A nanobody against the nitrogen fixation protein NifT: side chains at the interface

The target is the nitrogen fixation protein NifT from Bacillaceae, in a sequence that may be one domain of the protein: MLYMKVTRNFDVKTEKQTFEFIKGKLYPIETMVEDTITVVVDDPTGYWGGRIRLSMTNEADFIIVAHPQAQV
The binder is a nanobody of 122 residues, which began as: QVQLQESGGGLVQAGGSLRLSCAAAGRISSFHDVGWFRQAPGKEREFVGTMDIFTGKTYYADSVKGRFIISRDNAKNTVYLQMNSLKPEDTAVYYCAALKVPKGSNEEDTYWGQGTQVTVSS

Here is the predicted structure of the unmutated complex.
């Protein structure tokens, strides 16, 4: 399973709110298509299925890692 | 610039069905998500459901799971909301919304339609 590991705090502005990604945290990657990744977040609004889309051209703020987590 | 137009709203009796359409001026494949929201009078707008355009996977609010189905027709550049087993509490203005992330941006851009009224009578 792939994860986005945040290396520097950043945020994503949506119409409803600004979501903050915190240095050192891992966010599951649901899809990776072309230059865009979709990550699962804990969004209390539930809007858009609790997912945030990010452009990979912002790689200065995160890296993609393989998590050794066993399947459950 | 991006224009979304809902249609198919109307008056329907409880237990009935209705299909809403959302037509986009641009190509629907240029969006990351296309989905539906609703707002009843005096209430906050609430999420109904969305489709991830790349995967075709759908996500729904708990209040509509099993009753509402989102689908698309790429040839007609249209996303649909099939609403089954309608209840009076489904009465609201239904909005189509599309989400795009511009290349190199840290912003999710959301585009909204004008809304279509759905009224479910007992």

Residues of both chains are numbered sequentially from the first residue shown. The structures and the verdicts on binding described here were all calculated by structure prediction; none was measured in a laboratory.

The site on the target combines strands and loops. At its center lie the target's Trp48, with Tyr47 and Gly46 beside it, and two strand arginines, Arg51 and Arg53. In the starting model, the binder's Phe37, Phe47, Thr50, Ala97 and Leu99 packed against Trp48, while its Asp33 and Asp52 formed salt bridges with both arginines. To one side, the binder's Phe54 packed on the target's Val33, and Tyr59 reached Glu30 and Arg51. The long third loop (CDR3) ran along the target's Lys13 and its 53-58 stretch, largely through backbone hydrogen bonds. This starting nanobody was the first current lead, the design against which the next was compared.

The first design carried T110R, near the end of CDR3. Thr110 had made only loose contact with the target's Glu15 and Trp48. The arginine was predicted to be damaging, and the starting nanobody remained the current lead. The model did not place Arg110 reliably enough for its contacts to be read. Glu15 could in principle have paired with the new positive charge, so charge alone does not explain the loss.

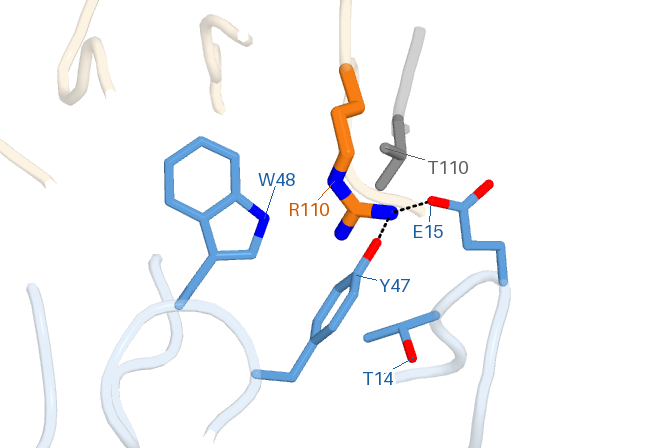
T110R, with the old side chain in gray, the new one in orange, and the target's Thr14, Glu15, Tyr47 and Trp48 in blue. The close-ups each come from a single predicted structure, whose polar contacts are dashed; the discussion ignores those that don't recur across predictions.

The next design carried F54W in CDR2, where Phe54 packed on the target's Val33. The substitution was predicted to be tolerated, with no real change in affinity, so the lead was kept. Trp54 packed on Val33 as the phenylalanine had, although the binder's Glu108 lost its packing on Ile52. The likely reason for the even result is that one aromatic side chain replaced another on the same apolar neighbor.

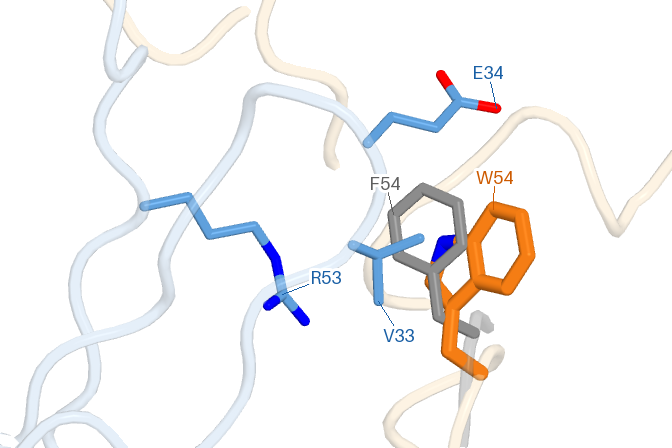
F54W beside the target's Val33, Glu34 and Arg53.

N106Q followed, in CDR3. Asn106 had paired backbone to backbone with the target's Lys13 and hydrogen-bonded to Asn58. Predicted affinity was about level with the lead, which stayed in place. Gln106 gave up both contacts and hydrogen-bonded instead to the backbone of Ser55, while Glu108 gained a salt bridge with Arg53 and lost its packing on Ile52. The gains and losses probably offset one another.

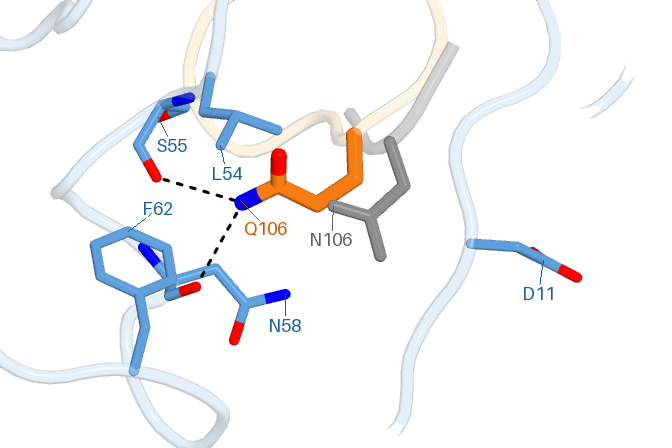
N106Q with the target's Asp11, Leu54, Ser55, Asn58 and Phe62.

The design after that returned to position 110 with T110K, again replacing a threonine that only grazed Glu15 and Trp48. It scored below the current lead and was not carried forward. Lys110, like Arg110, had no dependable position in the model. The contacts therefore give no cause, though both long, charged side chains fared poorly here.

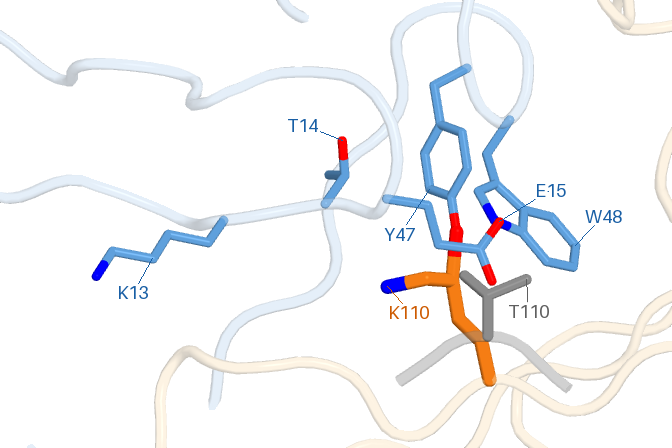
T110K with the target's Lys13, Thr14, Glu15, Tyr47 and Trp48.

T110I put a branched, apolar side chain at the same position. This substitution was expected to leave affinity roughly unchanged, and the lead stood. Ile110 packed on Trp48, and the binder's Arg45 gained a salt bridge with Glu15. Against that, Asn106 lost its hydrogen bond to Asn58 and Glu108 its packing on Ile52. The new apolar contact may have done no more than balance those losses.

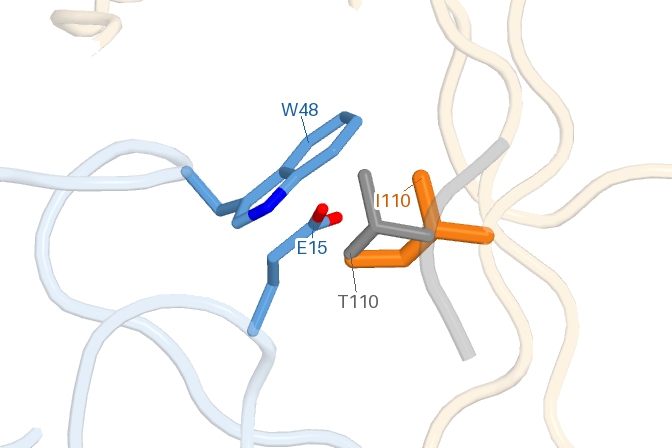
T110I with the target's Glu15 and Trp48.

The next design combined H32N in CDR1 with N106K in CDR3. His32 had packed on the target's Thr36 and Arg53, with a backbone hydrogen bond to Arg53; Asn106 held Lys13 and Asn58 as before. The pair was predicted to be advantageous and became the current lead. Asn32 kept only its packing on Arg53. Lys106 kept the backbone pairing with Lys13, packed on Phe10, and formed salt bridges with Glu59 and Asp61. Opposite charge is the likely attraction of lysine here, but the two substitutions came together, so neither can be given the credit alone.

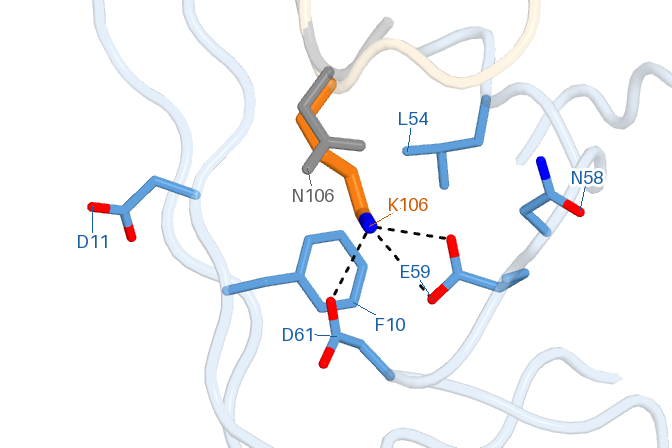
N106K with the target's Phe10, Asp11, Leu54, Asn58, Glu59 and Asp61.

L99F came next, in CDR3, where Leu99 packed on the target's Trp48 and Arg53. The substitution was expected to reduce affinity, and the lead was retained. Phe99 could not be positioned with confidence. A plausible reading is that the larger aromatic ring fitted less well than leucine in the space beside Trp48.

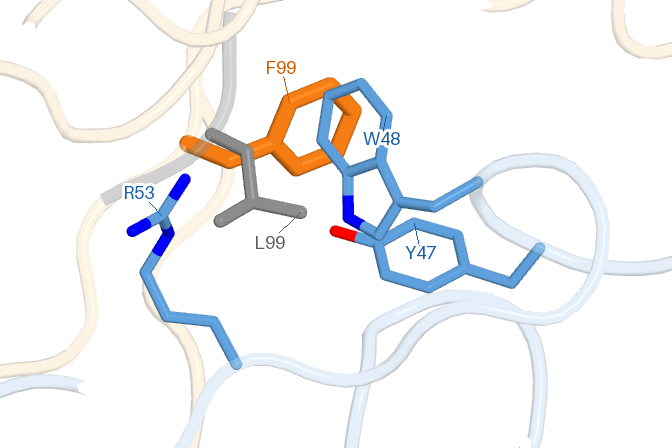
L99F with the target's Tyr47, Trp48 and Arg53.

D33E lengthened an acidic side chain in CDR1. In the current lead, Asp33 packed on the target's Trp48 and formed a salt bridge with Arg53. The new design scored above that lead and replaced it. Glu33 stayed on Trp48, packed on Arg53 as well, and made salt bridges with both Arg51 and Arg53. Elsewhere, Glu108 gained a salt bridge with Arg53 while Asp52 lost one. The extra length of glutamate, with its charge unchanged, probably helped it engage both arginines.

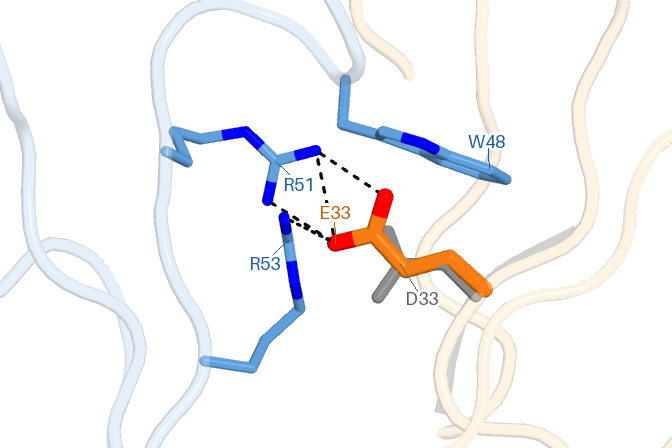
D33E with the target's Trp48, Arg51 and Arg53.

The following design paired D52Y in CDR2 with L99W in CDR3. By this stage Asp52 was only loosely near the target's Thr31, whereas Leu99 still packed on Trp48 and Arg53. A large loss was predicted, and the lead did not change. Neither new side chain had a trustworthy placement. Two bulky aromatic groups may have been too much for this part of the interface, but the model cannot divide the loss between them.

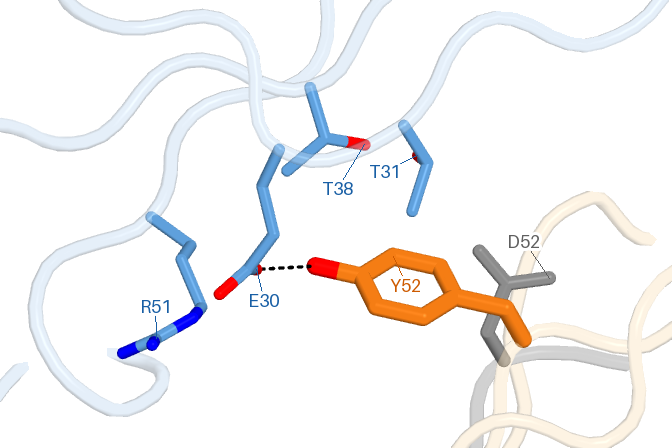
D52Y with the target's Glu30, Thr31, Thr38 and Arg51.

Y59L was made at the edge of CDR2. Tyr59 had hydrogen-bonded to the target's Glu30 and packed on Glu30 and Arg51. Predicted affinity was higher, and this design became the current lead. Leu59 gave up Glu30, kept its packing on Arg51 and added Gly49. Val101 gained packing on Ser55 and Lys106 on Leu54, while Glu33 lost its salt bridge with Arg51. The result suggests that compact apolar packing was worth more here than the tyrosine's polar contact.

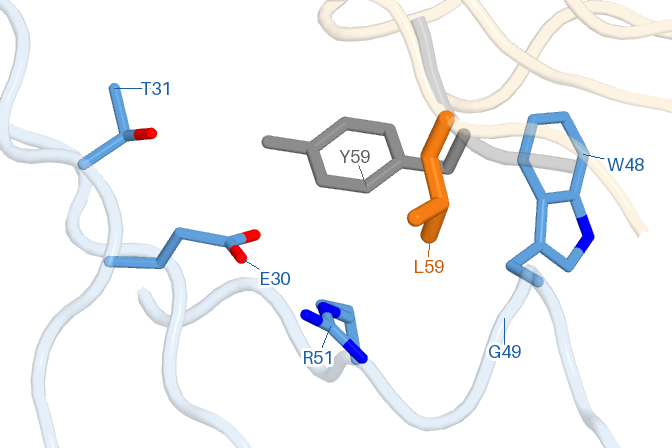
Y59L with the target's Glu30, Thr31, Trp48, Gly49 and Arg51.

The next design brought together G104R and T110S, both in CDR3. The backbone of Gly104 had hydrogen-bonded to the target's Ser55, and Thr110 lay loosely near Glu15, Tyr47 and Trp48. The pair was predicted to be severely damaging, and the lead was kept. Arg104 packed on Thr57 and Asn58 but lost the bond to Ser55. Ser110 hydrogen-bonded to Glu15, Lys106 packed on Val12, Val101 left Ser55, and the binder's Arg45 came close to the like-charged Lys16. A bulky side chain in place of glycine may have disturbed the loop, though the two substitutions were not separated.

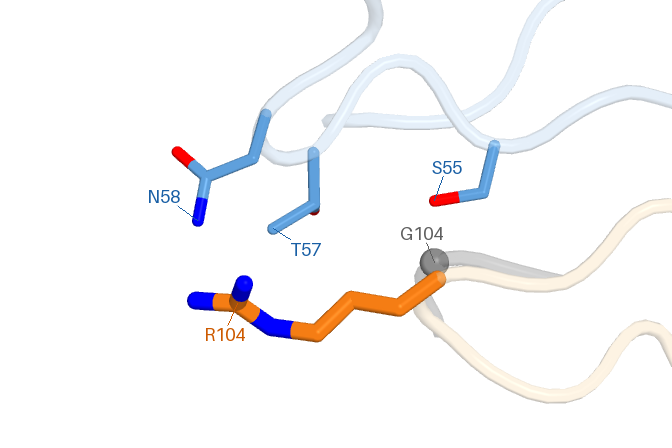
G104R with the target's Ser55, Thr57 and Asn58.

L59G and L99I were then made together. Leu59 packed on the target's Gly49 and Arg51, and Leu99 on Trp48 and Arg53. The double substitution scored below the current lead and was set aside. Ile99 kept both of its neighbors, but Gly59 only skimmed Arg51, and Phe54 lost its contact with Glu34. New packing by Thr55 on Thr31, Lys103 on Thr57 and Glu108 on Thr14 did not make up the difference. The missing side chain at 59 is a reasonable suspect, not a proven one.

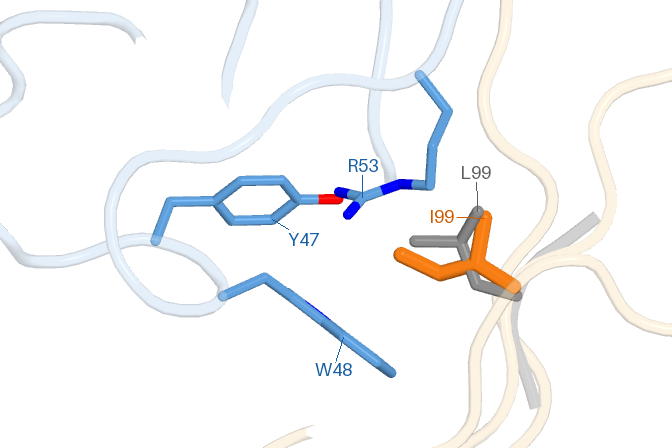
L99I with the target's Tyr47, Trp48 and Arg53.

F54L returned to CDR2, where Phe54 now packed on the target's Val33 and Glu34. The predicted loss was large, and the lead held its place. Leu54 still packed on Val33 but no longer on Glu34. Since tryptophan had been tolerated here in an earlier background, the position seems to favor a broad aromatic side chain over a smaller aliphatic one.

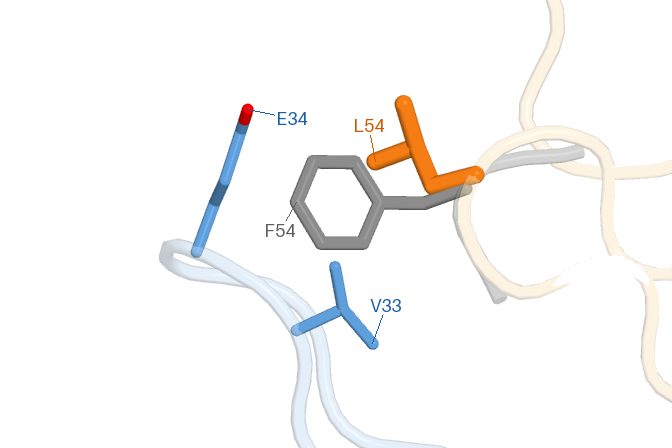
F54L with the target's Val33 and Glu34.

S105T added a methyl group in CDR3, where Ser105 was only distantly in touch with the target's Ser55. The substitution was predicted to be damaging, and the lead was unchanged. Thr105 was no closer to Ser55, and Lys106 gained packing on Val12. Nothing in these contacts explains the drop.

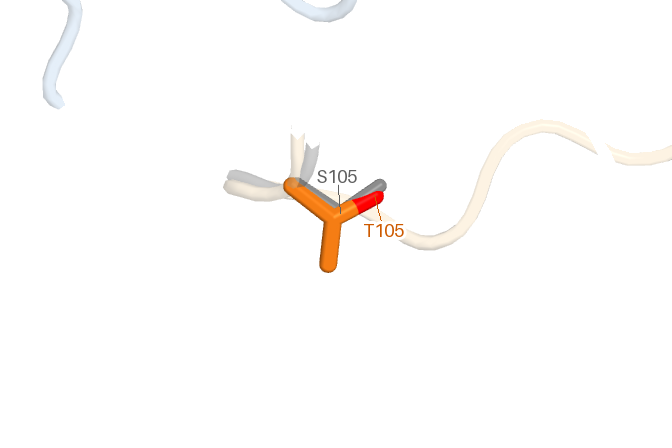
S105T, where no target residue lies close enough to be drawn.

The next design joined F54E and L59I in CDR2. Phe54 packed on the target's Val33 and Glu34, Leu59 on Gly49 and Arg51. Affinity was expected to be reduced, and the lead remained. Glu54 touched Val33 but set its negative charge near that of Glu34. Ile59 kept Arg51 and lost Gly49, and Lys106 lost Leu54. Repulsion between like charges probably contributed, although the share due to Ile59 is unknown.

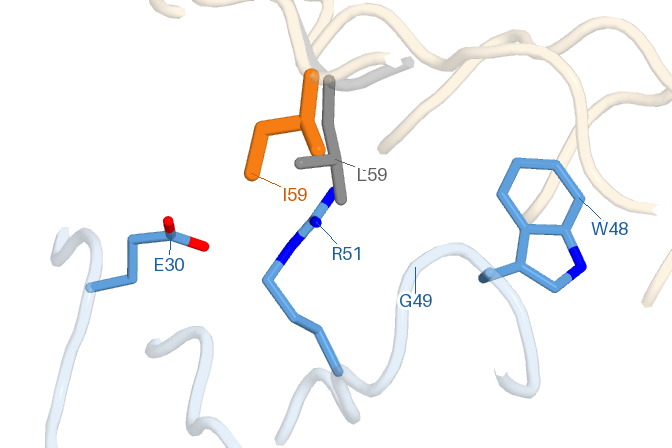
L59I with the target's Glu30, Trp48, Gly49 and Arg51.

T110V replaced the threonine lying loosely near the target's Glu15, Tyr47 and Trp48. It scored far below the current lead, which was kept. Val110 packed on Trp48, and Lys103 gained a salt bridge with Asp35 and packing on Thr57; only Lys106's packing on Leu54 was lost. These contacts look favorable on balance, so they do not account for so large a loss.

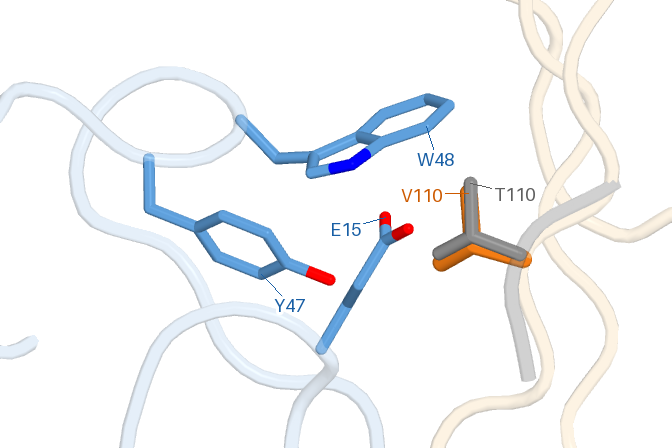
T110V with the target's Glu15, Tyr47 and Trp48.

The next design combined S105T with E108Q in CDR3. Ser105 was again only near the target's Ser55. Glu108 was heavily engaged: it paired backbone to backbone with Lys13, packed on Ile52 and Arg53, and used its side chain to bond with Tyr47, the backbone of Arg53 and, through a salt bridge, Arg53's own side chain. The pair was predicted to be advantageous and became the current lead. Gln108 kept the hydrogen bonds to Tyr47 and to the backbone of Arg53, and packed on Val12 and Thr14. Glu33 regained its salt bridge with Arg51, while Lys106 lost its backbone pairing with Lys13. S105T alone had scored lower in this same background, so the gain depended on E108Q, perhaps because a neutral amide could keep the hydrogen bonds without the charge.

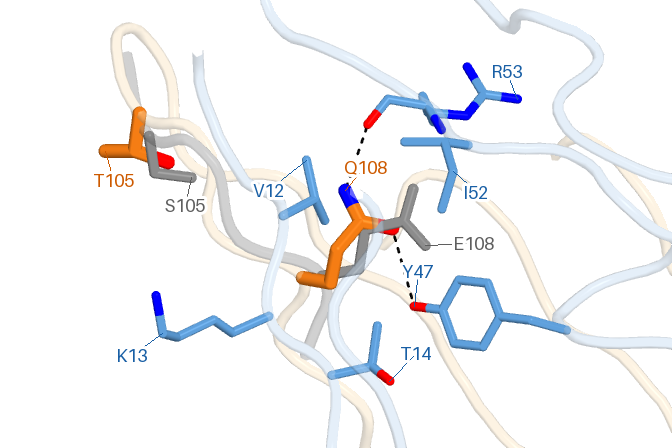
S105T and E108Q with the target's Val12, Lys13, Thr14, Tyr47, Ile52 and Arg53.

That design was the best overall, with a predicted affinity far above that of the starting nanobody. It carries H32N, D33E, Y59L, S105T, N106K and E108Q: QVQLQESGGGLVQAGGSLRLSCAAAGRISSFNEVGWFRQAPGKEREFVGTMDIFTGKTLYADSVKGRFIISRDNAKNTVYLQMNSLKPEDTAVYYCAALKVPKGTKEQDTYWGQGTQVTVSS

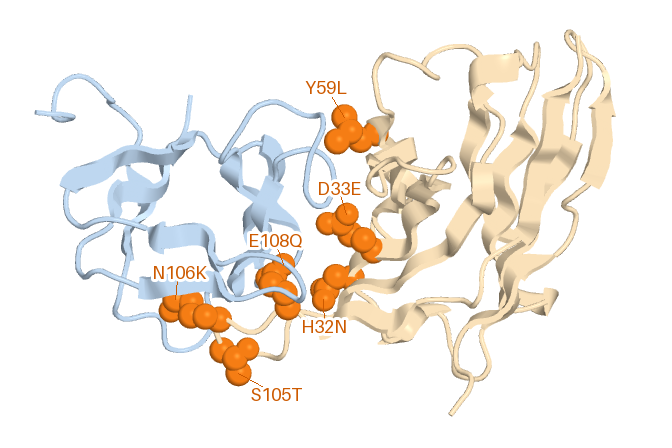
The whole final complex, with the target in pale blue, the binder in pale orange, and the side chains that differ from the start as orange spheres.

For this target, the predictions favor a binder built around Trp48 and the two arginines beside it. Trp48 calls for apolar packing, supplied by the binder's Phe37, Phe47, Ala97 and Leu99. Leucine is the safest choice at 99: phenylalanine lowered the prediction by itself, and tryptophan and isoleucine appeared only in pairs that did worse. Arg51 and Arg53 call for negative charge, and glutamate at 33 served better than aspartate.

At the edge formed by Val33 and Glu34, the predictions favor an aromatic residue at position 54. Leucine cost a great deal there, and glutamate belonged to a losing pair. At 59, leucine improved on tyrosine; glycine and isoleucine were each tested only alongside another change, so their failure is weaker evidence. The acidic Glu59 and Asp61 of the target are suited to a lysine at 106, though its benefit was never separated from that of H32N. At 108, glutamine's neutral hydrogen bonding looks preferable to glutamate's charge, at least with threonine at 105.

The main things to avoid are changes at position 110, where isoleucine was merely tolerated, arginine, lysine and valine were all damaging, and serine was part of a losing pair. It is also prudent to leave Gly104 alone, since its backbone bonds to Ser55 and its one replacement came in a design that fell far behind. New contacts were not a dependable guide: T110V gained several and still lost badly.